# Fitting a nanobody to a CHC2-type zinc finger protein

This site asks a binder to handle two kinds of chemistry at once. Arginines, a lysine and aspartates lie alongside a tryptophan and other hydrophobic side chains, so covering the greasy parts risks stripping water from charged groups that then need partners.

The target is a CHC2-type zinc finger domain-containing protein from unclassified Candidatus Peregrinibacteria, possibly just one domain of it, and the binder is a nanobody. All structures here are computed, as is every verdict on whether a mutation helps, harms or spares binding; nothing is measured.

Target sequence: MRTDFARLRQIPILSVAEALGMPLVKLGGRNWAMKSPERPREASSLVLDMKTNTWRRWSGKTQNGVDHGSTIDLVIHIRECSLQQATEFLTSRFI

Starting nanobody: QVQLQESGGGLVQAGGSLRLSCAASGSSFSDYYMGWYRQAPGKQRELVAHSITEGHTGYADSVKGRFTISRDNAKNTVYLQMNSLKPEDTAVYYCNAIRNEIGGGYRRYWGQGTQVTVSS

Backbone model:
């Protein structure tokens, strides 16, 4: 069965972040951020962009080789998993 | 397509202050995440400060409490106020603009840089 990466990238990134269990705070406009683990009332450097359906971690910290990208890359980053595992996560929950 | 021009660099004594400016021309400025990077001789370019839409900002640990980034979308300009300067802040400072794109890609634009030299 062929994986449709374009379809997975179109899943709303806020929905993906919620499915990943990320604690979120709205920054206003098109942006949300993950809450800081150290200061839970503050935003971290991990920012979602709802206009482009993308994310970026501004600290430059990478997990499993990524610090920005699409929904798929967010799963890889947060769960520290393979591409195959990330697509399975998204498919099982949203497709 | 944005062009970036930095200004405000120079020679300053330790403990002093400088304000860098970055004027942007071209496409809609409000779509860009703006940042300041610096590169000291023999070192990799590093993020110093960034400004996300609606005033969300972040700083490298080495500059927190001393540097302040701000942006003025009406003037298409981003600033870096640098206080309590130290010799280790000596570097070329680069303005940077990022526009994320649908699909997870992005475009990144750099200015030509402005030299900051902090003497002891």
């Amino acid at each position: 069965m062929r994986t449709d990466f374009a379809r997975l990238r179109q899943i709303p990134i806020l929905s993906v972040a919620e499915a990943l269990g990320m604690p979120l705070v709205k920054l206003g406009g098109r942006n949300w951020a993950m809450k800081s683990p150290e200061r839970p009332r503050e935003a971290s450097s991990l920012v979602l962009d709802m206009k482009t359906n993308t994310w970026r971690r501004w600290s430059g910290k990478t997990q499993n080789g990524v610090d920005h990208g699409s929904t798929i890359d967010l799963v890889i980053h947060i769960r520290e998993c393979s591409l195959q595992q990330a697509t399975e996560f998204l498919t099982s929950r949203f497709i | 397509q944005v062009q970036l021009q930095e200004s405000g660099g120079g020679l300053v004594q330790a403990g002093g202050s400088l304000r860098l400016s970055c004027a942007a021309s071209g496409s809609s400025f409000s779509d860009y995440y703006m940042g300041w990077y610096r590169q000291a001789p023999g070192k990799q370019r590093e993020l110093v400060a960034h400004s996300i839409t609606e005033g969300h900002t972040g700083y490298a640990d080495s500059v927190k409490g001393r540097f302040t980034i701000s942006r003025d979308n009406a003037k298409n300009t981003v600033y870096l106020q640098m206080n309590s300067l130290k010799p280790e802040d000596t570097a070329v400072y680069y303005c940077n603009a990022i526009r994320n794109e649908i699909g997870g890609g992005y475009r990144r634009y750099w200015g030509q840089g402005t030299q900051v030299t902090v003497s002891s």

Numbering runs sequentially along each chain, without an antibody scheme. Each variant is built on the running best, initially the starting nanobody, and compared with it.

## Variant 1: positions 31 and 33

CDR1 receives glycine in place of Asp31 and histidine in place of Tyr33. The aspartate forms salt bridges with target Arg30 and Lys51, while the tyrosine hydrogen-bonds to target Asn31 and Asp49 and rests against Trp58.

Predicted affinity falls far below that of the running best, and no reliable pose emerges. Losing a charge and shortening a well-connected ring could both matter, but their effects cannot be separated.

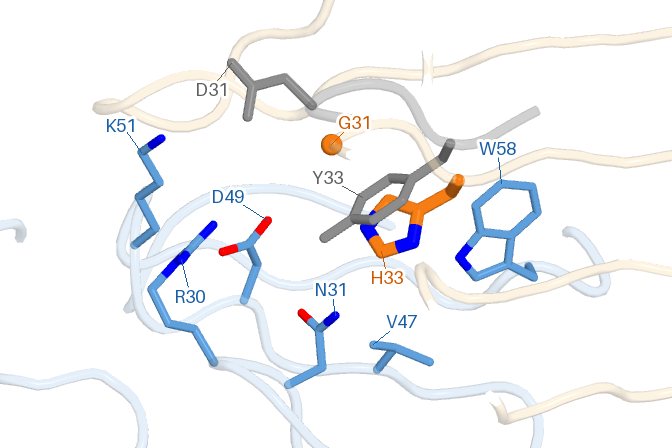
Glycine for Asp31 and histidine for Tyr33 near target Arg30, Asp49, Lys51 and Trp58, with old side chains gray, new ones orange and target residues blue. Throughout, dashed lines are the polar contacts of just the one model drawn; the text counts only contacts that most of the models share.

## Variant 2: position 103

CDR3 takes proline in place of Gly103, which only grazes target Arg9, Thr52 and Ser70.

This variant's computed affinity appears much lower, and the model cannot place it with confidence. Such faint contacts hardly explain the loss; perhaps the loop needs a backbone shape that glycine allows and proline forbids.

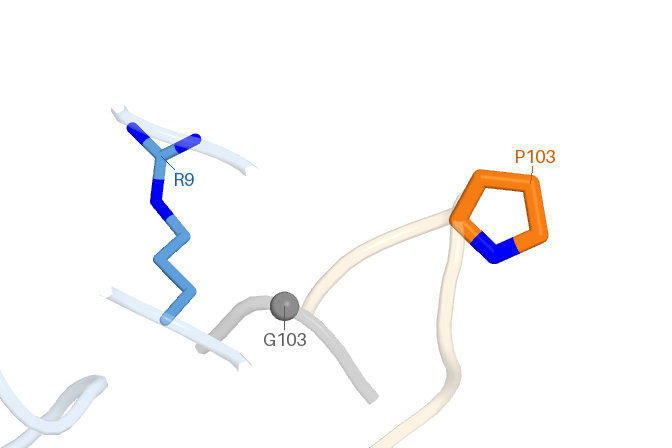
Proline for Gly103 near target Arg9, with the variant laid onto the earlier design's pose.

## Variant 3: position 52

This variant has leucine in place of Ile52, a CDR2 residue that leans on target Trp58.

According to the model, the mutation likely enhances binding, and it becomes part of the running best. Leucine reaches target Asn31 and Val47 as well as Trp58. Nearby, binder Thr53 meets target Arg30 and binder Glu54 hydrogen-bonds to the backbone of target Gly29, although binder Asp31 loses a backbone hydrogen bond with Arg30. The two residues are isomers, so the gain probably comes from shape: leucine branches one carbon farther from the backbone.

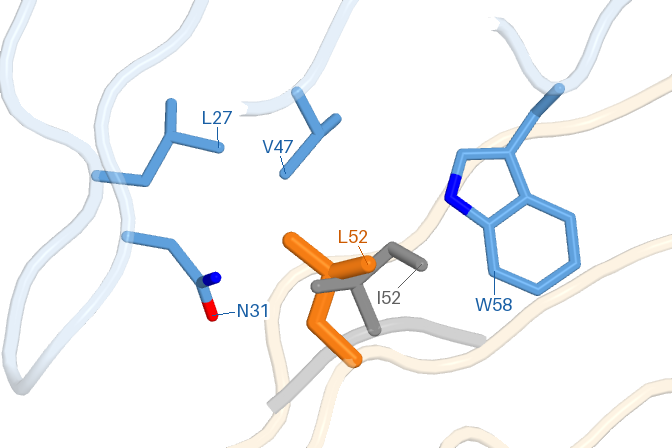
Leucine for Ile52 among target Leu27, Asn31, Val47 and Trp58.

## Variant 4: positions 52, 100 and 108

The mutations are isoleucine in place of Leu52, aspartate in place of Asn100 and glutamate in place of Arg108. The leucine touches target Asn31, Val47 and Trp58. In CDR3, the asparagine contacts target Thr52 and hydrogen-bonds to Thr54 and Arg56, and the arginine lies near that same positive Arg56.

Our calculations indicate that the combination strongly disfavors complex formation, leaving no trustworthy pose. Undoing the leucine plausibly contributes, though the two new acids may share the blame.

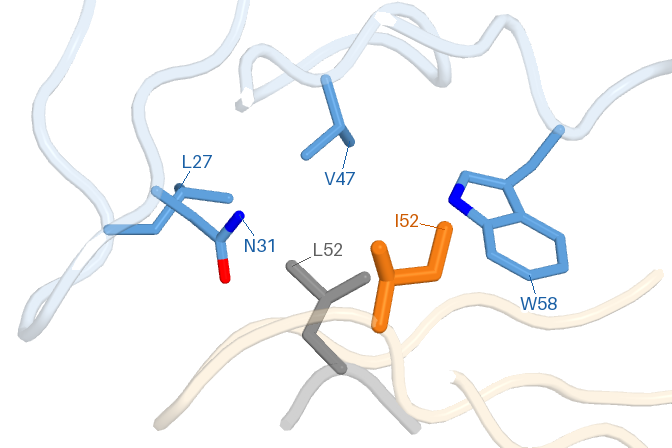
Isoleucine for Leu52 near target Asn31, Val47 and Trp58, with the variant laid onto the earlier design's pose.

## Variant 5: positions 98 and 100

CDR3 gets leucine in place of Ile98, which lies against target Arg56 and Trp58, and proline in place of Asn100, the hydrogen-bond partner of target Thr54 and Arg56.

Against the target, this form is predicted to perform better than the running best, and both mutations carry forward. Leu98 keeps only the Arg56 contact, Pro100 merely brushes the target, and binder Thr53 leaves target Arg30. Thinner contacts do not explain a gain. Proline might stiffen the loop usefully, but neither mutation is tested alone.

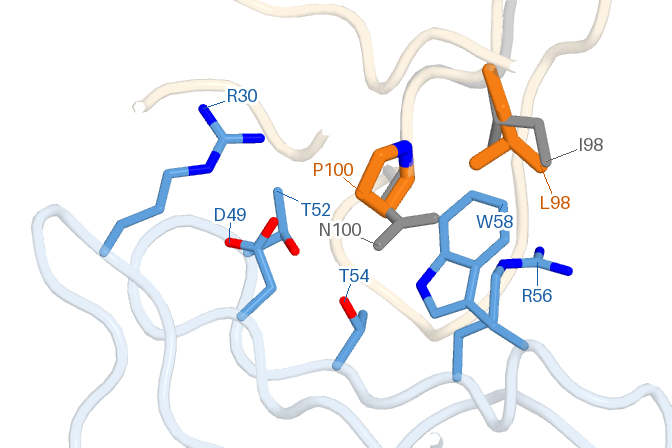
Leucine for Ile98 and proline for Asn100 near target Thr52, Thr54, Arg56 and Trp58.

## Variant 6: positions 50, 53 and 98

Here the binder has tyrosine in place of His50, glutamine in place of Thr53 and glutamate in place of Leu98. The histidine sits against target Trp58, the threonine skims target Arg30 and Asn31, and the leucine touches target Arg56.

The set is a predicted gain for binding and becomes the running best. Tyr50 spans target Ser45 and Trp58, Gln53 lies along target Arg30 and hydrogen-bonds to Asp49, and Glu98 forms a salt bridge with target Arg56. Binder Tyr33 also meets Arg56, giving up its bond to target Asn31. A larger ring, a longer polar arm and a complementary charge could each help, so the credit is shared.

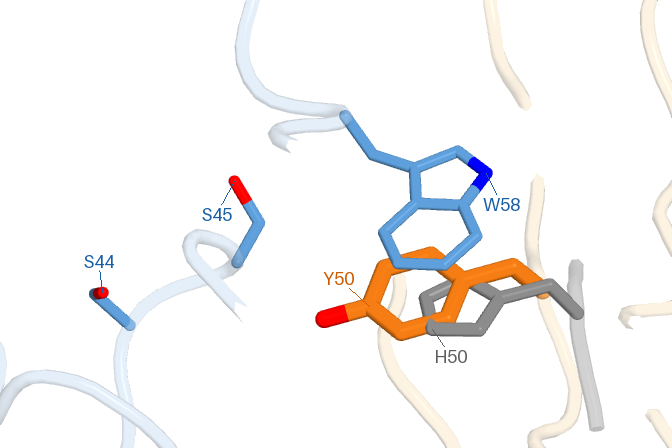
Tyrosine for His50 beside target Ser44, Ser45 and Trp58.

## Variant 7: positions 52, 98 and 100

Three starting residues return: isoleucine in place of Leu52, isoleucine in place of Glu98 and asparagine in place of Pro100. The outgoing leucine contacts target Asn31, Val47 and Trp58, the glutamate pairs with target Arg56, and the proline has only glancing contacts.

Modelled affinity drops sharply relative to the running best. Ile52 touches only target Asn31, Ile98 offers packing without a salt bridge, and binder Gln53 loses its bond to target Asp49. Asn100 regains a hydrogen bond to target Thr54, which apparently cannot compensate.

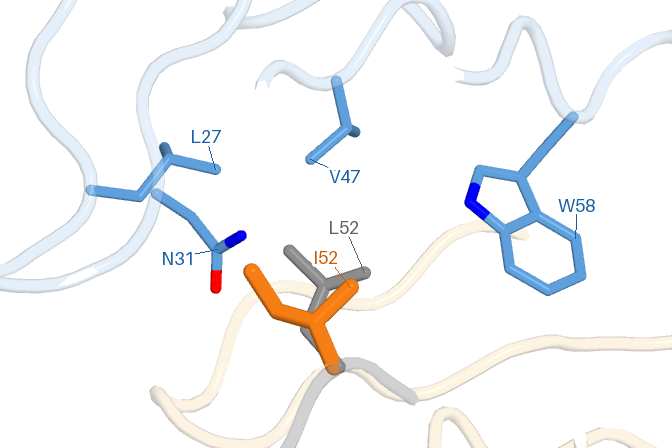
Isoleucine for Leu52 with target Leu27, Asn31, Val47 and Trp58.

## Variant 8: position 54

CDR2 takes leucine in place of Glu54, which hydrogen-bonds to the backbone of target Gly29.

The variant's predicted affinity seems about the same, and the running best keeps its glutamate. Leucine makes only slight contact with Gly29, while binder Pro100 settles against target Thr52 and binder Lys64 leaves the like-charged target Arg39. The hydrogen bond may be worth little because water can replace it, or these small shifts may offset its loss.

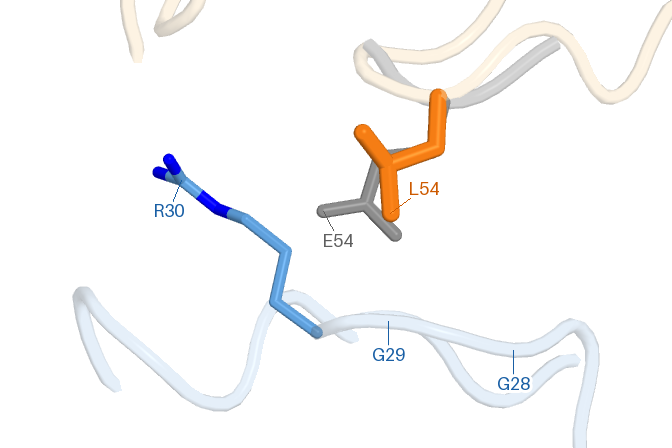
Leucine for Glu54 beside target Gly28, Gly29 and Arg30.

## Variant 9: position 98

The binder has proline in place of Glu98, the salt-bridge partner of target Arg56.

The model suggests that this greatly diminishes binding. Proline contacts target Arg56 and Trp58 but offers no charge, and binder Asp31 loses both its salt bridges too. This supports an acid at position 98, with the caveat that proline may also distort the backbone.

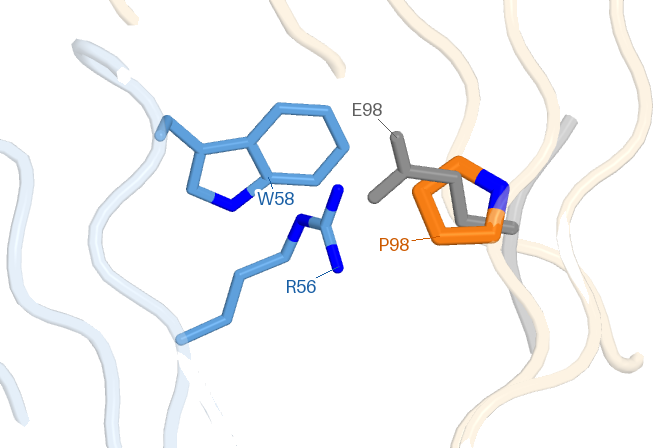
Proline for Glu98 next to target Arg56 and Trp58.

## Variant 10: position 52

This variant carries phenylalanine in place of Leu52, which nestles among target Asn31, Val47 and Trp58.

By our calculations, the mutation heavily disfavors the complex. The ring touches target Val47, Arg56 and Trp58 but leaves Asn31, and binder Tyr33 loses its hold on Trp58. Phenylalanine probably crowds its neighbors. Since isoleucine also does worse than leucine, fit seems to matter more here than hydrophobicity alone.

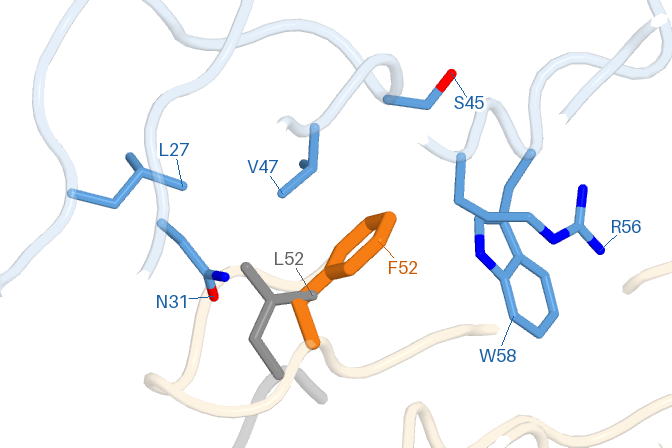
Phenylalanine for Leu52 among target Asn31, Val47, Arg56 and Trp58.

## Variant 11: positions 98, 101 and 106

CDR3 receives histidine in place of Glu98, aspartate in place of Glu101 and valine in place of Tyr106. Glu98 pairs with target Arg56, Glu101 grazes target Thr52 and Thr54, and Tyr106 rests on target His68.

This form is expected to perform far worse than the running best. His98 hydrogen-bonds to Arg56, Asp101 stays peripheral and Val106 still reaches His68, but binder Tyr50 loses target Ser45 and binder Gln53 loses its bond to target Asp49. A mostly neutral histidine is plausibly a poor substitute for the acid, though it is not isolated here.

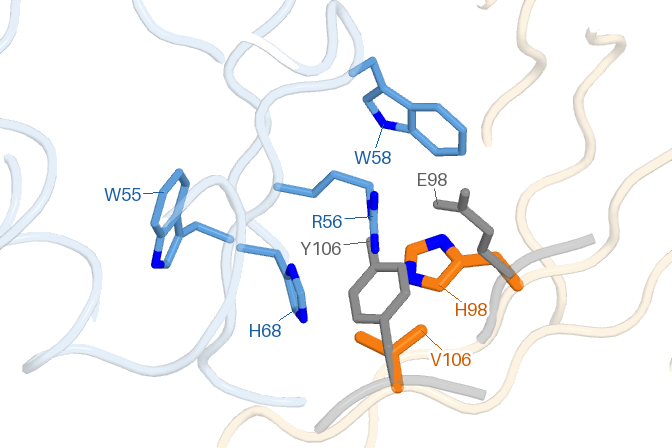
Histidine for Glu98 and valine for Tyr106 near target Arg56, Trp58 and His68.

## Variant 12: positions 31, 54 and 106

The mutations are tryptophan in place of Asp31, tyrosine in place of Glu54 and proline in place of Tyr106. The old residues engage, respectively, the target's Arg30 and Lys51, its Gly29 backbone and its His68.

Together they are a large predicted loss for binding, with no dependable pose. Position 54 has already tolerated losing its acid, so suspicion falls on the missing Asp31 charge, the added bulk or the proline in CDR3.

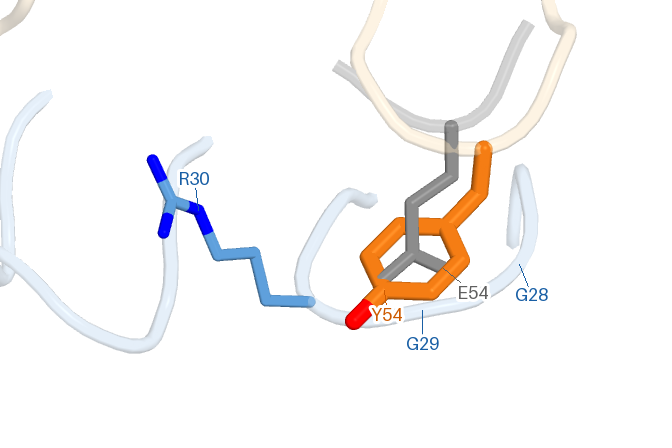
Tyrosine for Glu54 by target Gly28, Gly29 and Arg30.

## Variant 13: positions 52, 104 and 106

Here we have phenylalanine in place of Leu52, phenylalanine in place of Gly104 and aspartate in place of Tyr106. The leucine contacts target Asn31, Val47 and Trp58, the glycine skims target Thr54 and the stretch from His68 to Ser70, and the tyrosine lies on His68.

Computed affinity decreases steeply, and the pose is uncertain. Phe52 is costly by itself, so little can be concluded about the other two mutations.

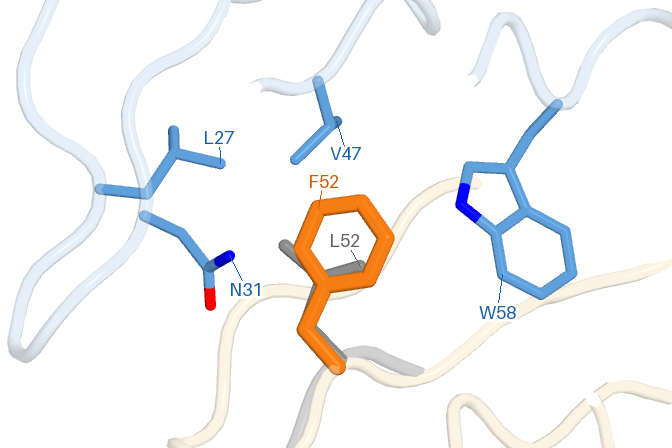
Phenylalanine for Leu52 with target Leu27, Asn31, Val47 and Trp58.

## Variant 14: positions 31 and 52

The binder takes glutamine in place of Asp31, which bridges to target Arg30 and Lys51, and phenylalanine in place of Leu52, the neighbor of target Asn31, Val47 and Trp58.

Predicted affinity appears far lower than that of the running best. Neutral Gln31 hardly reaches Arg30, Phe52 trades Asn31 for target Leu27, and binder Gln53 loses target Arg30 and Asp49. The vanished salt bridges may hurt, but phenylalanine alone could account for the result.

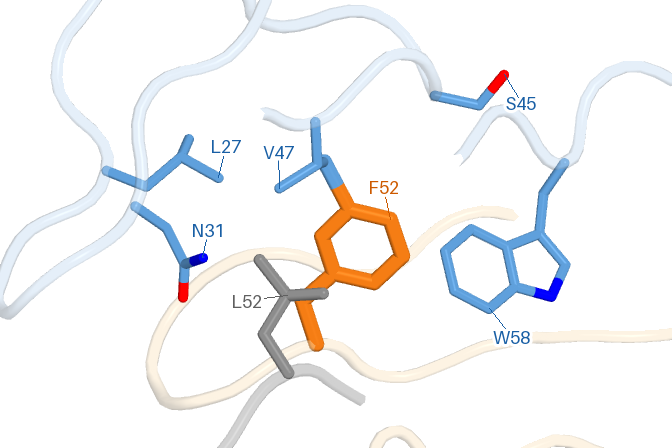
Phenylalanine for Leu52 among target Leu27, Asn31, Ser45, Val47 and Trp58.

## Variant 15: positions 50 and 108

This variant has histidine in place of Tyr50, which covers target Ser45 and Trp58, and glutamate in place of Arg108, which sits near target Arg56.

In the model, the pair likely weakens binding a great deal. The nanobody shifts its pose, and neither new residue holds a steady target contact. Reversing a charge near Arg56 looks attractive on paper, but no salt bridge results. Either mutation could be responsible.

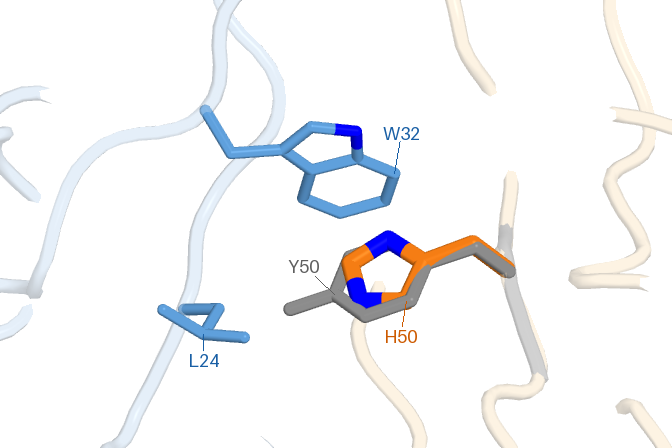
Histidine for Tyr50 with target Leu24 and Trp32, the old binder laid onto the new pose.

## Variant 16: positions 56 and 106

The binder receives phenylalanine in place of His56, a CDR2 residue touching target Leu27, and aspartate in place of Tyr106, which touches target His68.

Our calculations indicate that these mutations strongly disfavor association. Both new residues keep the same partners, but binder Tyr33 loses its hydrogen bond to target Asp49 and binder Tyr50 loses target Ser45. The local contacts explain little, and the harm may lie in these indirect changes.

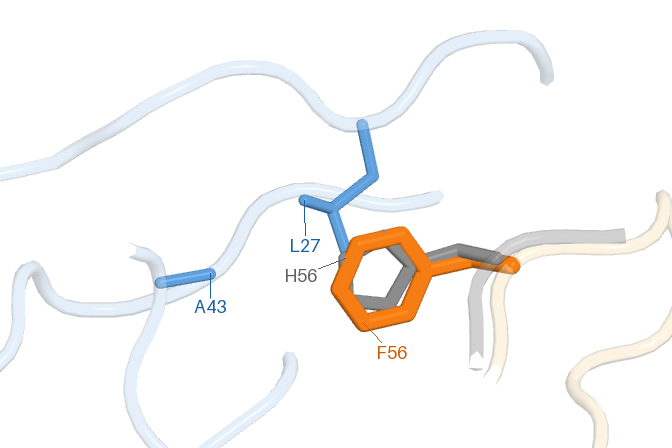
Phenylalanine for His56 near target Leu27 and Ala43.

## What this target wants

The best design overall is variant 6, which carries Tyr50, Leu52, Gln53, Glu98 and Pro100. Its interface is modelled with confidence, and it is predicted to bind far better than the starting nanobody.

Best design: QVQLQESGGGLVQAGGSLRLSCAASGSSFSDYYMGWYRQAPGKQRELVAYSLQEGHTGYADSVKGRFTISRDNAKNTVYLQMNSLKPEDTAVYYCNAERPEIGGGYRRYWGQGTQVTVSS

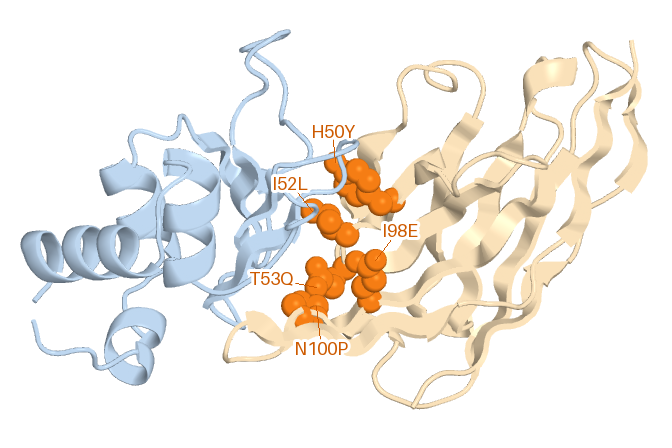
The whole complex, with the target pale blue, the binder pale orange and side chains that differ from the start shown as orange spheres.

The predictions favor a snug hydrophobic cluster around target Trp58, made of binder Tyr33, Leu47, Tyr50 and Leu52. The clearest preference is at position 52, where leucine outperforms both isoleucine and phenylalanine.

Around that cluster, they favor partners for the target's charges: binder Glu98 for Arg56, binder Asp31 for Arg30 and Lys51, and hydrogen bonds from binder Tyr33 and Gln53 to Asp49. Binder His56, Ile102 and Tyr106 add contacts with target Leu27, Thr52 and His68. Most of these assignments, like the value of Pro100, rest on contacts or combined mutations and are less certain.

Position 54 accepts either glutamate or leucine. The predictions argue against proline at 98 or 103 and against an aromatic ring at 52. Every variant that replaces binder Asp31, Tyr106 or Arg108 also fares badly, always alongside other mutations, so keeping those residues is the cautious choice.